Researcher: The target is a glutaredoxin domain-containing protein from Bacillaceae. Which surface does the antibody Fv cover?

Modeller: A patch of helices and adjoining loops around the cysteine pair, where exposed backbone lies among charged and nonpolar side chains. All structures and binding effects here are predictions from modelled interfaces, not measurements.

Researcher: The target sequence is: MSTSIIVYTQQSCSHCHRQMEWMNKKHIPFEERDISNEDCRNEFLDLEGKGTPLTLLKSKNTNEIITGFNEKMLAKRLLLD

The starting Fv is: VH: EVQLVESGGALVQPGRSLRLSCAASGFEFKFEGMHWVRQAPGKGLEWVSGISYNGGTTGYADSVKGRFTISRDNAKNSLYLQVNSLRAEDTALYYCVKPINPNIEPNEEYPDYSYWGQGTLVTVSS VL: DIVMTQFPLSLPVTPGEPASISCRSSQSLLNFLGKNTLDWYLQKPGQSPQLLIYLASNRASGVPDRFSGSGSGTDFTLKISRVEAEDVGVYYCMQSFEGITFGQGTRLEIK

Co-folded model of the target and the binder:
């Protein structure tokens, strides 16, 4: 089962850069979507985003949203299985 | 404990140059946008310049455009302001600042606060 | 540029009485996430500015609950329910919607 990972970000968002550095270090592939772009911003708002980062985990059967840089949750979902 | 320590202020003649520095510690400097704010003696606060976390975006107040250059060295946790062609009206205490980030999700391990240094004094006088 | 206007510029207060400081911006500070990008700072005599209120109404860590912020869009207010001697200093509003601009400052003094 593959999971695609989207991280919604902003240029000014320190926790976004912290999360992306952590994911790169752990060799976790993801797509960055900067909400300065109007289409990415509309997606973020449709997901009811209140701030960045916001991580969307897409699998065959489910979508899961993780708000903020939640290192423990990301590790649990992405590394421990 | 977070510290921002400015240095490089001096008494100089008009037309001279200085390089102001800010040494950062106690937080992950490389992930934070940084700013210079100045305060002339007995006056209010004036934003001078800002720089994004990786240095890719910079901004300047109109009063300093073309004369001042902001830069950073993330390997040294340091922020800089090159101040050229100094004028009497540049006389001020110069603060290194990390303002709060308005749109980020809170993080308990990396709390987001506003930090200011003590300032470094630039006096421009004939 | 966004212009920030504070009033009053000078505010003498008797200890124990309330105080109110107003800040007006030349354009709305409400961003696309519905957050008012307006902060309040206090500069006590001889000190660097310290954050009191962020995003119009949130108290910063360690700030007493006698301080409160309100307002939206272009009109913002900082209130002190009971002024204490330690509250003396200059209060600044700051916008971060587009760039950074400060108000002129309000000097709070004990009369």
């Amino acid at each position: 089962m593959s999971t695609s990972i989207i991280v919604y970000t902003q240029q000014s968002c320190s926790h976004c850069h912290r999360q992306m550095e952590w994911m790169n270090k752990k060799h976790i592939p993801f797509e960055e979507r900067d909400i300065s772009n109007e289409d990415c911003r509309n997606e973020f708002l449709d997901l009811e985003g209140k701030g960045t980062p916001l991580t969307l985990l897409k699998s065959k059967n489910t979508n899961e949203i993780i708000t903020g840089f939640n290192e423990k949750m990301l590790a649990k979902r992405l590394l421990l299985d | 404990e977070v510290q921002l320590v400015e240095s490089g202020g001096a008494l100089v003649q008009p037309g001279r140059s200085l390089r102001l520095s800010c040494a950062a510690s106690g937080f992950e400097f490389k992930f934070e946008g940084m700013h210079w704010v100045r305060q002339a003696p007995g006056k209010g606060l004036e934003w001078v310049s800002g720089i994004s976390y990786n240095g890719g975006t910079t901004g300047y107040a109109d009063s300093v455009k073309g004369r001042f250059t902001i830069s950073r060295d993330n390997a040294k946790n340091s922020l800089y302001l090159q101040v050229n062609s100094l004028r009497a009206e540049d006389t001020a205490l110069y603060y290194c600042v990390k303002p709060i980030n308005p749109n980020i999700e809170p993080n308990e391990e990396y709390p987001d606060y506003s930090y200011w240094g003590q300032g470094t004094l630039v006096t421009v006088s004939s | 540029d966004i212009v920030m206007t504070q009033f009053p510029l000078s505010l003498p207060v008797t200890p124990g009485e309330p105080a109110s400081i107003s800040c007006r911006s030349s354009q709305s500070l409400l961003n696309f996430l519905g957050k008012n990008t307006l902060d309040w700072y206090l500069q006590k005599p001889g000190q660097s500015p310290q954050l009191l209120i962020y995003l119009a109404s949130n108290r910063a860590s360690g700030v007493p609950d006698r301080f409160s912020g309100s307002g939206s869009g272009t009109d913002f207010t900082l209130k002190i329910s009971r002024v204490e001697a330690e509250d003396v200093g200059v209060y600044y509003c700051m916008q971060s919607f587009e760039g950074i601009t400060f108000g002129q400052g309000t000097r709070l003094e004990i009369k």

Modeller: Numbering is sequential along each chain. Binder residues are marked heavy or light, and the rest are the target's. Each variant is compared with the current lead, initially this Fv.

Researcher: What do heavy F31->I and heavy N107->D do together?

Modeller: The variant scores far below the lead. Heavy F31, in CDR-H1, lies against S14, H17, R18 and E21, while heavy N107, in CDR-H3, rests on H15 and hydrogen-bonds to the F69 backbone. No reliable binding arrangement emerges for the variant, so the loss of ring surface and the added charge cannot be assessed separately.

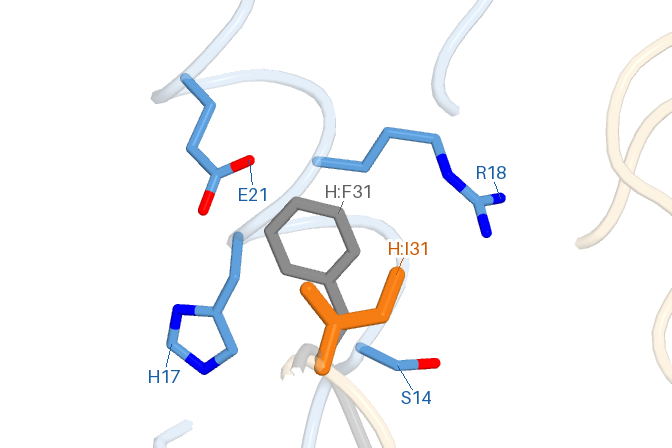
Heavy F31->I beside target S14, H17, R18 and E21, with the old side chain gray, the new one orange and the target blue. These views use one predicted model apiece and draw its polar contacts as dashes; the text goes by what most predictions agree on, which may be fewer bonds.

Researcher: And heavy Y53->M with heavy I104->V?

Modeller: The predicted effect is negative. In CDR-H2, methionine touches S14 and H17 but lacks the tyrosine's hydrogen bond to H17. In CDR-H3, valine still meets C13 and H15, with less bulk. Nearby contacts shift both ways, and either mutation could be responsible.

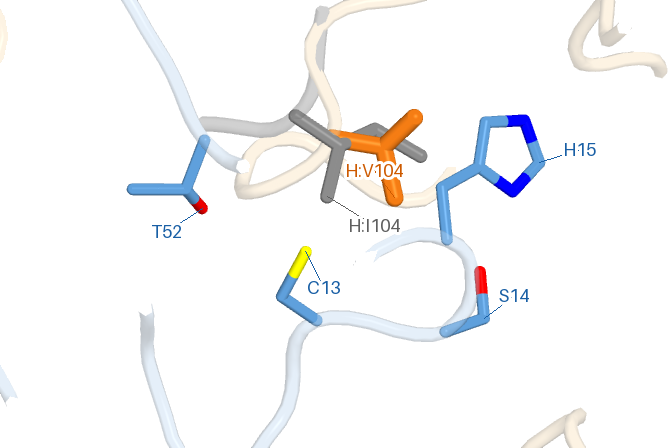
Heavy I104->V with target C13, S14, H15 and T52.

Researcher: How about heavy F31->V plus heavy E105->R?

Modeller: This is expected to be a much weaker binder. Heavy E105, in CDR-H3, lies along G51, T52 and G68, hydrogen-bonding to the G51 backbone and pairing main chain to main chain with T52. The variant's placement is too uncertain to read contacts, though both variants that remove the heavy F31 ring fare badly.

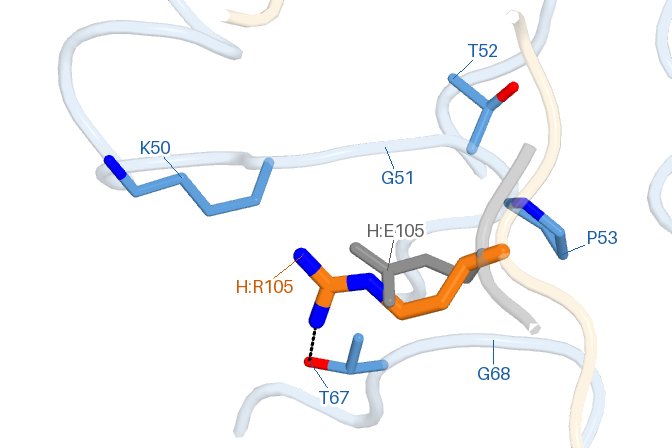
Heavy E105->R with target K50, G51, T52, P53, T67 and G68.

Researcher: What about heavy K30->R and heavy E32->I, in CDR-H1?

Modeller: The pair is computed to be unfavorable. Arginine preserves the salt bridge to E21. Isoleucine only grazes S14, whereas glutamate hydrogen-bonds to it and pairs with R18. Losing those polar contacts is the likelier cost, although it is not isolated.

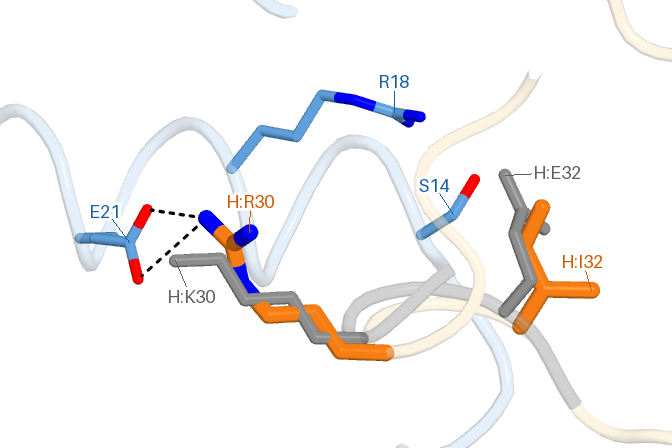
Heavy E32->I and heavy K30->R with target S14, R18 and E21.

Researcher: What does heavy E105->L do alone?

Modeller: It scores level with the lead, which stays. Leucine gives up the hydrogen bond to G51, keeps the packing and the T52 backbone pairing, and also reaches T67. The position apparently needs no negative charge, and extra packing may offset the lost bond.

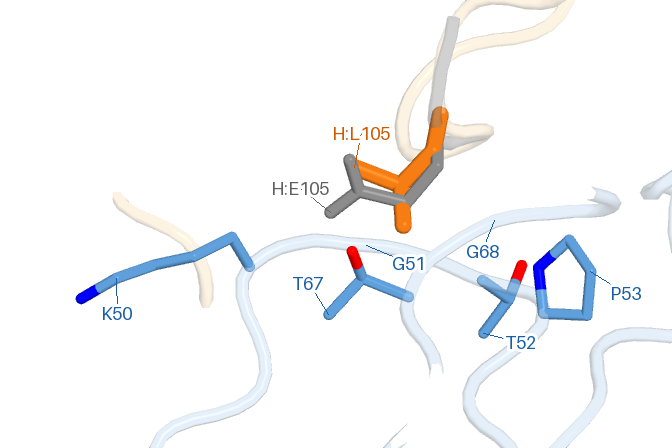
Heavy E105->L with target K50, G51, T52, P53, T67 and G68.

Researcher: And heavy E32->R with heavy E105->G?

Modeller: The predicted effect is strongly negative, and no dependable complex emerges. Arginine would put a positive charge where glutamate pairs with R18, and glycine would remove the side chain covering G51, T52 and G68. Both are plausible costs.

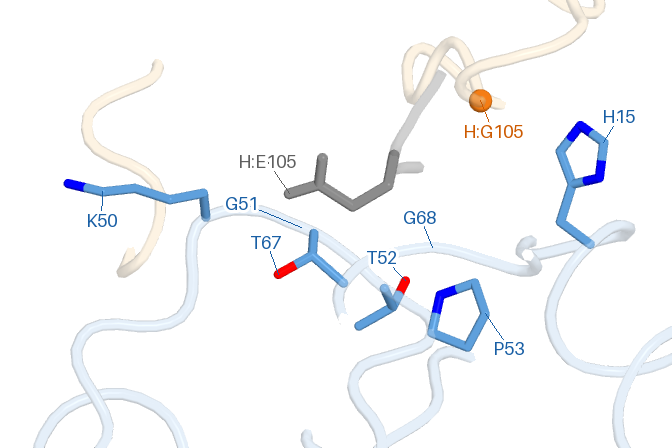
Heavy E105->G with target H15, K50, G51, T52, P53, T67 and G68.

Researcher: How does heavy N107->E fare?

Modeller: It is expected to be a weaker binder. Glutamate makes no lasting target contact, so the H15 packing and the F69 backbone bond both go. A short neutral amide, able to donate a hydrogen bond, seems to fit better than an acid.

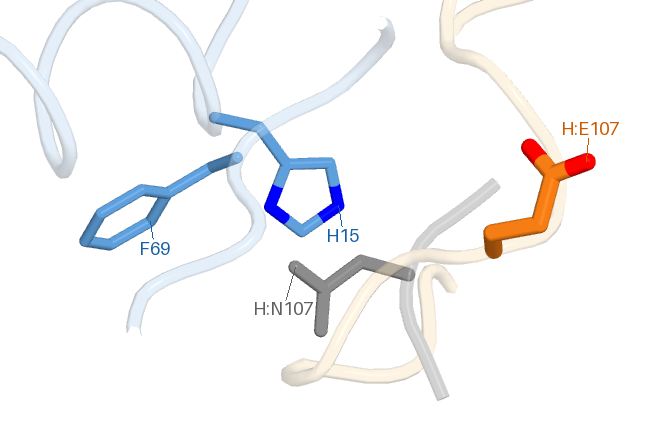
Heavy N107->E with target H15 and F69.

Researcher: What about heavy N103->L with light L33->V?

Modeller: The predicted effect is neutral, so neither is kept. In CDR-H3, leucine replaces a hydrogen bond to Q10 with packing and retains the backbone pairing with T52. In CDR-L1, the shorter valine loosens contact with F44 and K50, while light F32 picks up F44. Small gains and losses may cancel.

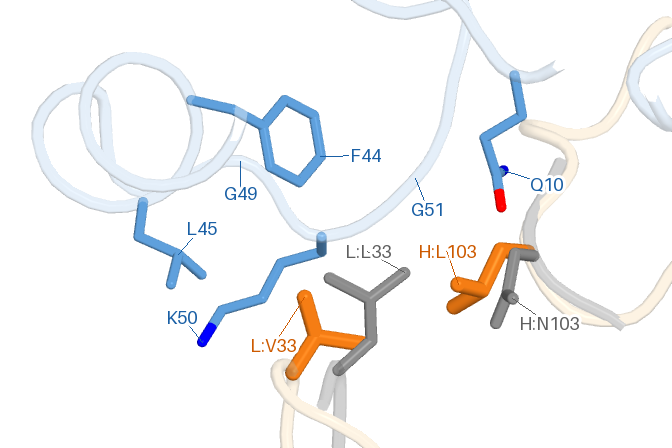
Heavy N103->L and light L33->V with target Q10, F44, L45, G49, K50 and G51.

Researcher: And light L33->F?

Modeller: It scores about the same as the lead and is not adopted. The ring keeps F44 and K50 and extends to Q10, I35 and G51. Why the broader contact brings no gain is unclear.

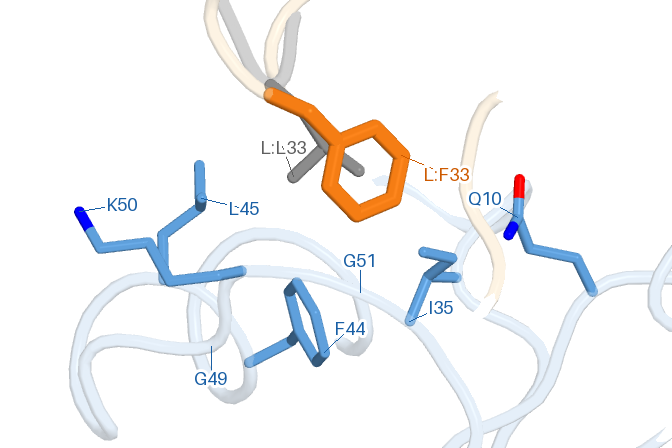
Light L33->F with target Q10, I35, F44, L45, G49, K50 and G51.

Researcher: What happens with heavy G33->L and heavy E105->Y?

Modeller: The variant scores above the lead, and both mutations carry forward. Tyrosine spreads over K50, G51, T52, T67 and G68, hydrogen-bonds to the K50 and G51 backbone and keeps the T52 pairing. Leucine, in CDR-H1, just brushes S12, which glycine does not steadily reach, and heavy E32 loses its S14 bond. A ring with a polar tip plausibly suits this exposed backbone, but leucine may contribute too.

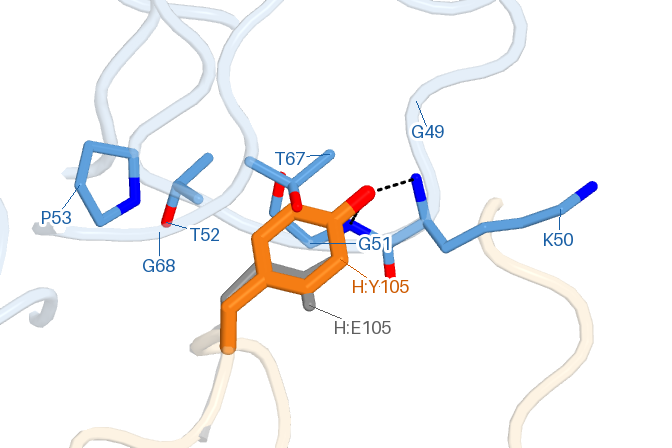
Heavy E105->Y with target G49, K50, G51, T52, P53, T67 and G68.

Researcher: How do heavy I104->H and light F32->K compare with that lead?

Modeller: No appreciable change is predicted, and the lead stands. Histidine keeps the C13 and H15 packing and adds hydrogen bonds to H15 and the S14 backbone. In CDR-L1, phenylalanine lies against I35 and R41, whereas lysine loses I35 and brings a like charge close to R41. A heavy-chain gain could be masking a light-chain loss.

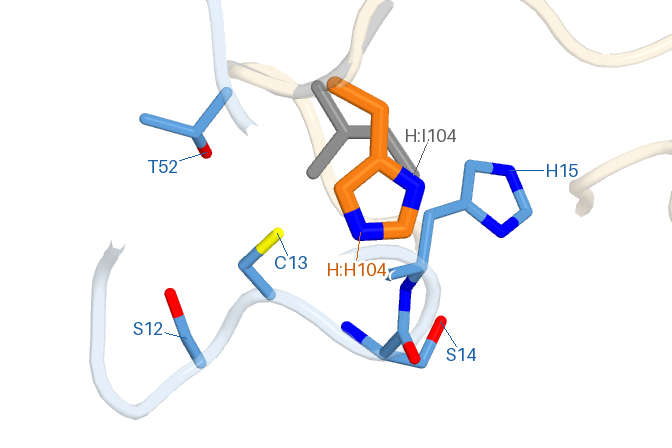
Heavy I104->H with target S12, C13, S14, H15 and T52.

Researcher: And heavy E28->D with heavy N103->F?

Modeller: The pair is computed to be favorable and becomes the current lead. Aspartate, in CDR-H1, keeps the R18 salt bridge and also packs against that residue. Phenylalanine retains the T52 backbone pairing, but the position's bond to Q10 goes. Heavy E32 also loses its R18 bridge, and heavy N101 its S14 bond. The contacts do not readily explain the gain.

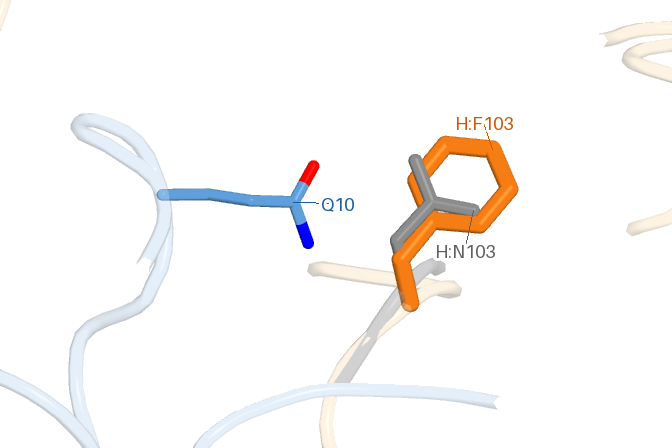
Heavy N103->F with target Q10.

Researcher: What about heavy N107->W with light F32->K?

Modeller: This scores far below the current lead. Tryptophan leans on F69 but loses the backbone bond and the H15 contact, while lysine again sits near positive R41. Since that lysine also appears in a neutral variant, suspicion falls on tryptophan, though the backgrounds differ.

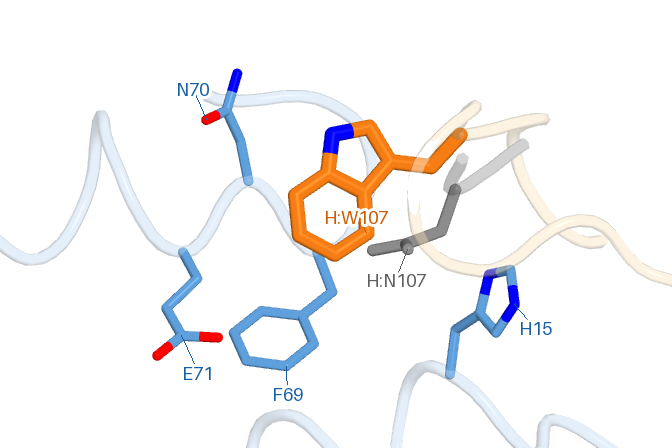
Heavy N107->W with target H15, F69, N70 and E71.

Researcher: And heavy S52->P with heavy F103->W?

Modeller: The predicted effect is negative. Proline skims Q11, where serine has no persistent contact, and tryptophan keeps the T52 backbone pairing without adding anything. Proline might strain CDR-H2, or the larger ring might fit poorly, but the contacts do not say.

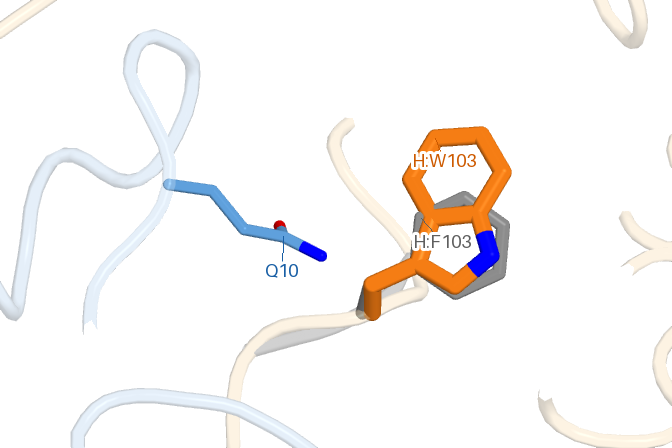
Heavy F103->W with target Q10.

Researcher: What does heavy I104->M do?

Modeller: It is expected to be a much stronger binder and takes the lead. Methionine keeps C13 and H15 and adds packing on S14. Around it, heavy L33 settles against S12, heavy N101 hydrogen-bonds to S12, and the heavy Y105 backbone bonds to H15. A flexible, unbranched side chain may let the whole loop seat better.

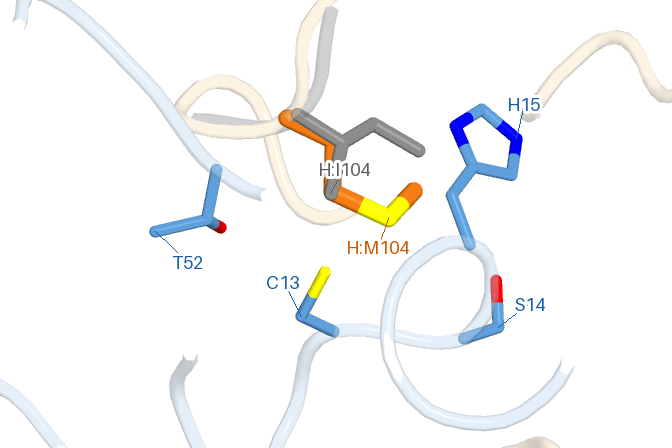
Heavy I104->M with target C13, S14, H15 and T52.

Researcher: Which design is best overall?

Modeller: That one, carrying heavy E28->D, G33->L, N103->F, I104->M and E105->Y with the light chain unchanged. It scores far above the start, and its interface is predicted with confidence.

Its sequence is: VH: EVQLVESGGALVQPGRSLRLSCAASGFDFKFELMHWVRQAPGKGLEWVSGISYNGGTTGYADSVKGRFTISRDNAKNSLYLQVNSLRAEDTALYYCVKPINPFMYPNEEYPDYSYWGQGTLVTVSS VL: DIVMTQFPLSLPVTPGEPASISCRSSQSLLNFLGKNTLDWYLQKPGQSPQLLIYLASNRASGVPDRFSGSGSGTDFTLKISRVEAEDVGVYYCMQSFEGITFGQGTRLEIK

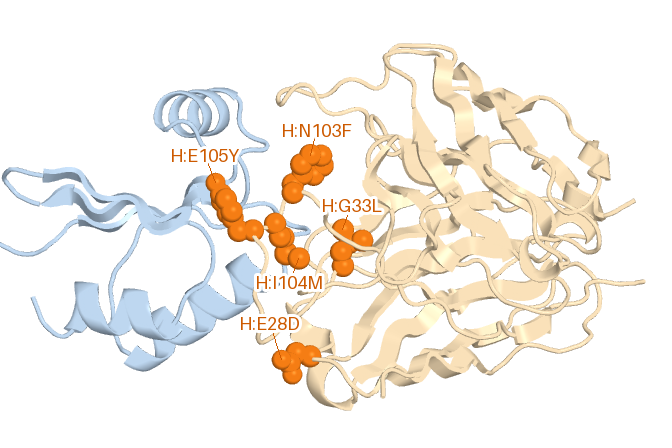
The final complex, with the target pale blue, the binder pale orange and side chains that differ from the start as orange spheres.

Researcher: So what does this target want from a binder?

Modeller: The predictions favor a CDR-H3 whose backbone pairs with T52 through heavy positions 103 and 105. They favor methionine at heavy 104 against C13, S14 and H15, the clearest single gain, and asparagine at heavy 107 for H15 and the F69 backbone. Tyrosine at heavy 105 and phenylalanine at heavy 103 also belong to the best design, though each arrives with another mutation.

Along the helix, they favor an acid at heavy 28 for R18, a base at heavy 30 for E21, a ring at heavy 31 and glutamate at heavy 32 near S14. Nonpolar residues at light 32 and 33 cover the edge, with some latitude in size at light 33.

The clearest thing to avoid is an acid at heavy 107. Paired mutations also argue, less directly, against tryptophan there, smaller aliphatic residues at heavy 31, isoleucine or arginine at heavy 32, and glycine or arginine at heavy 105.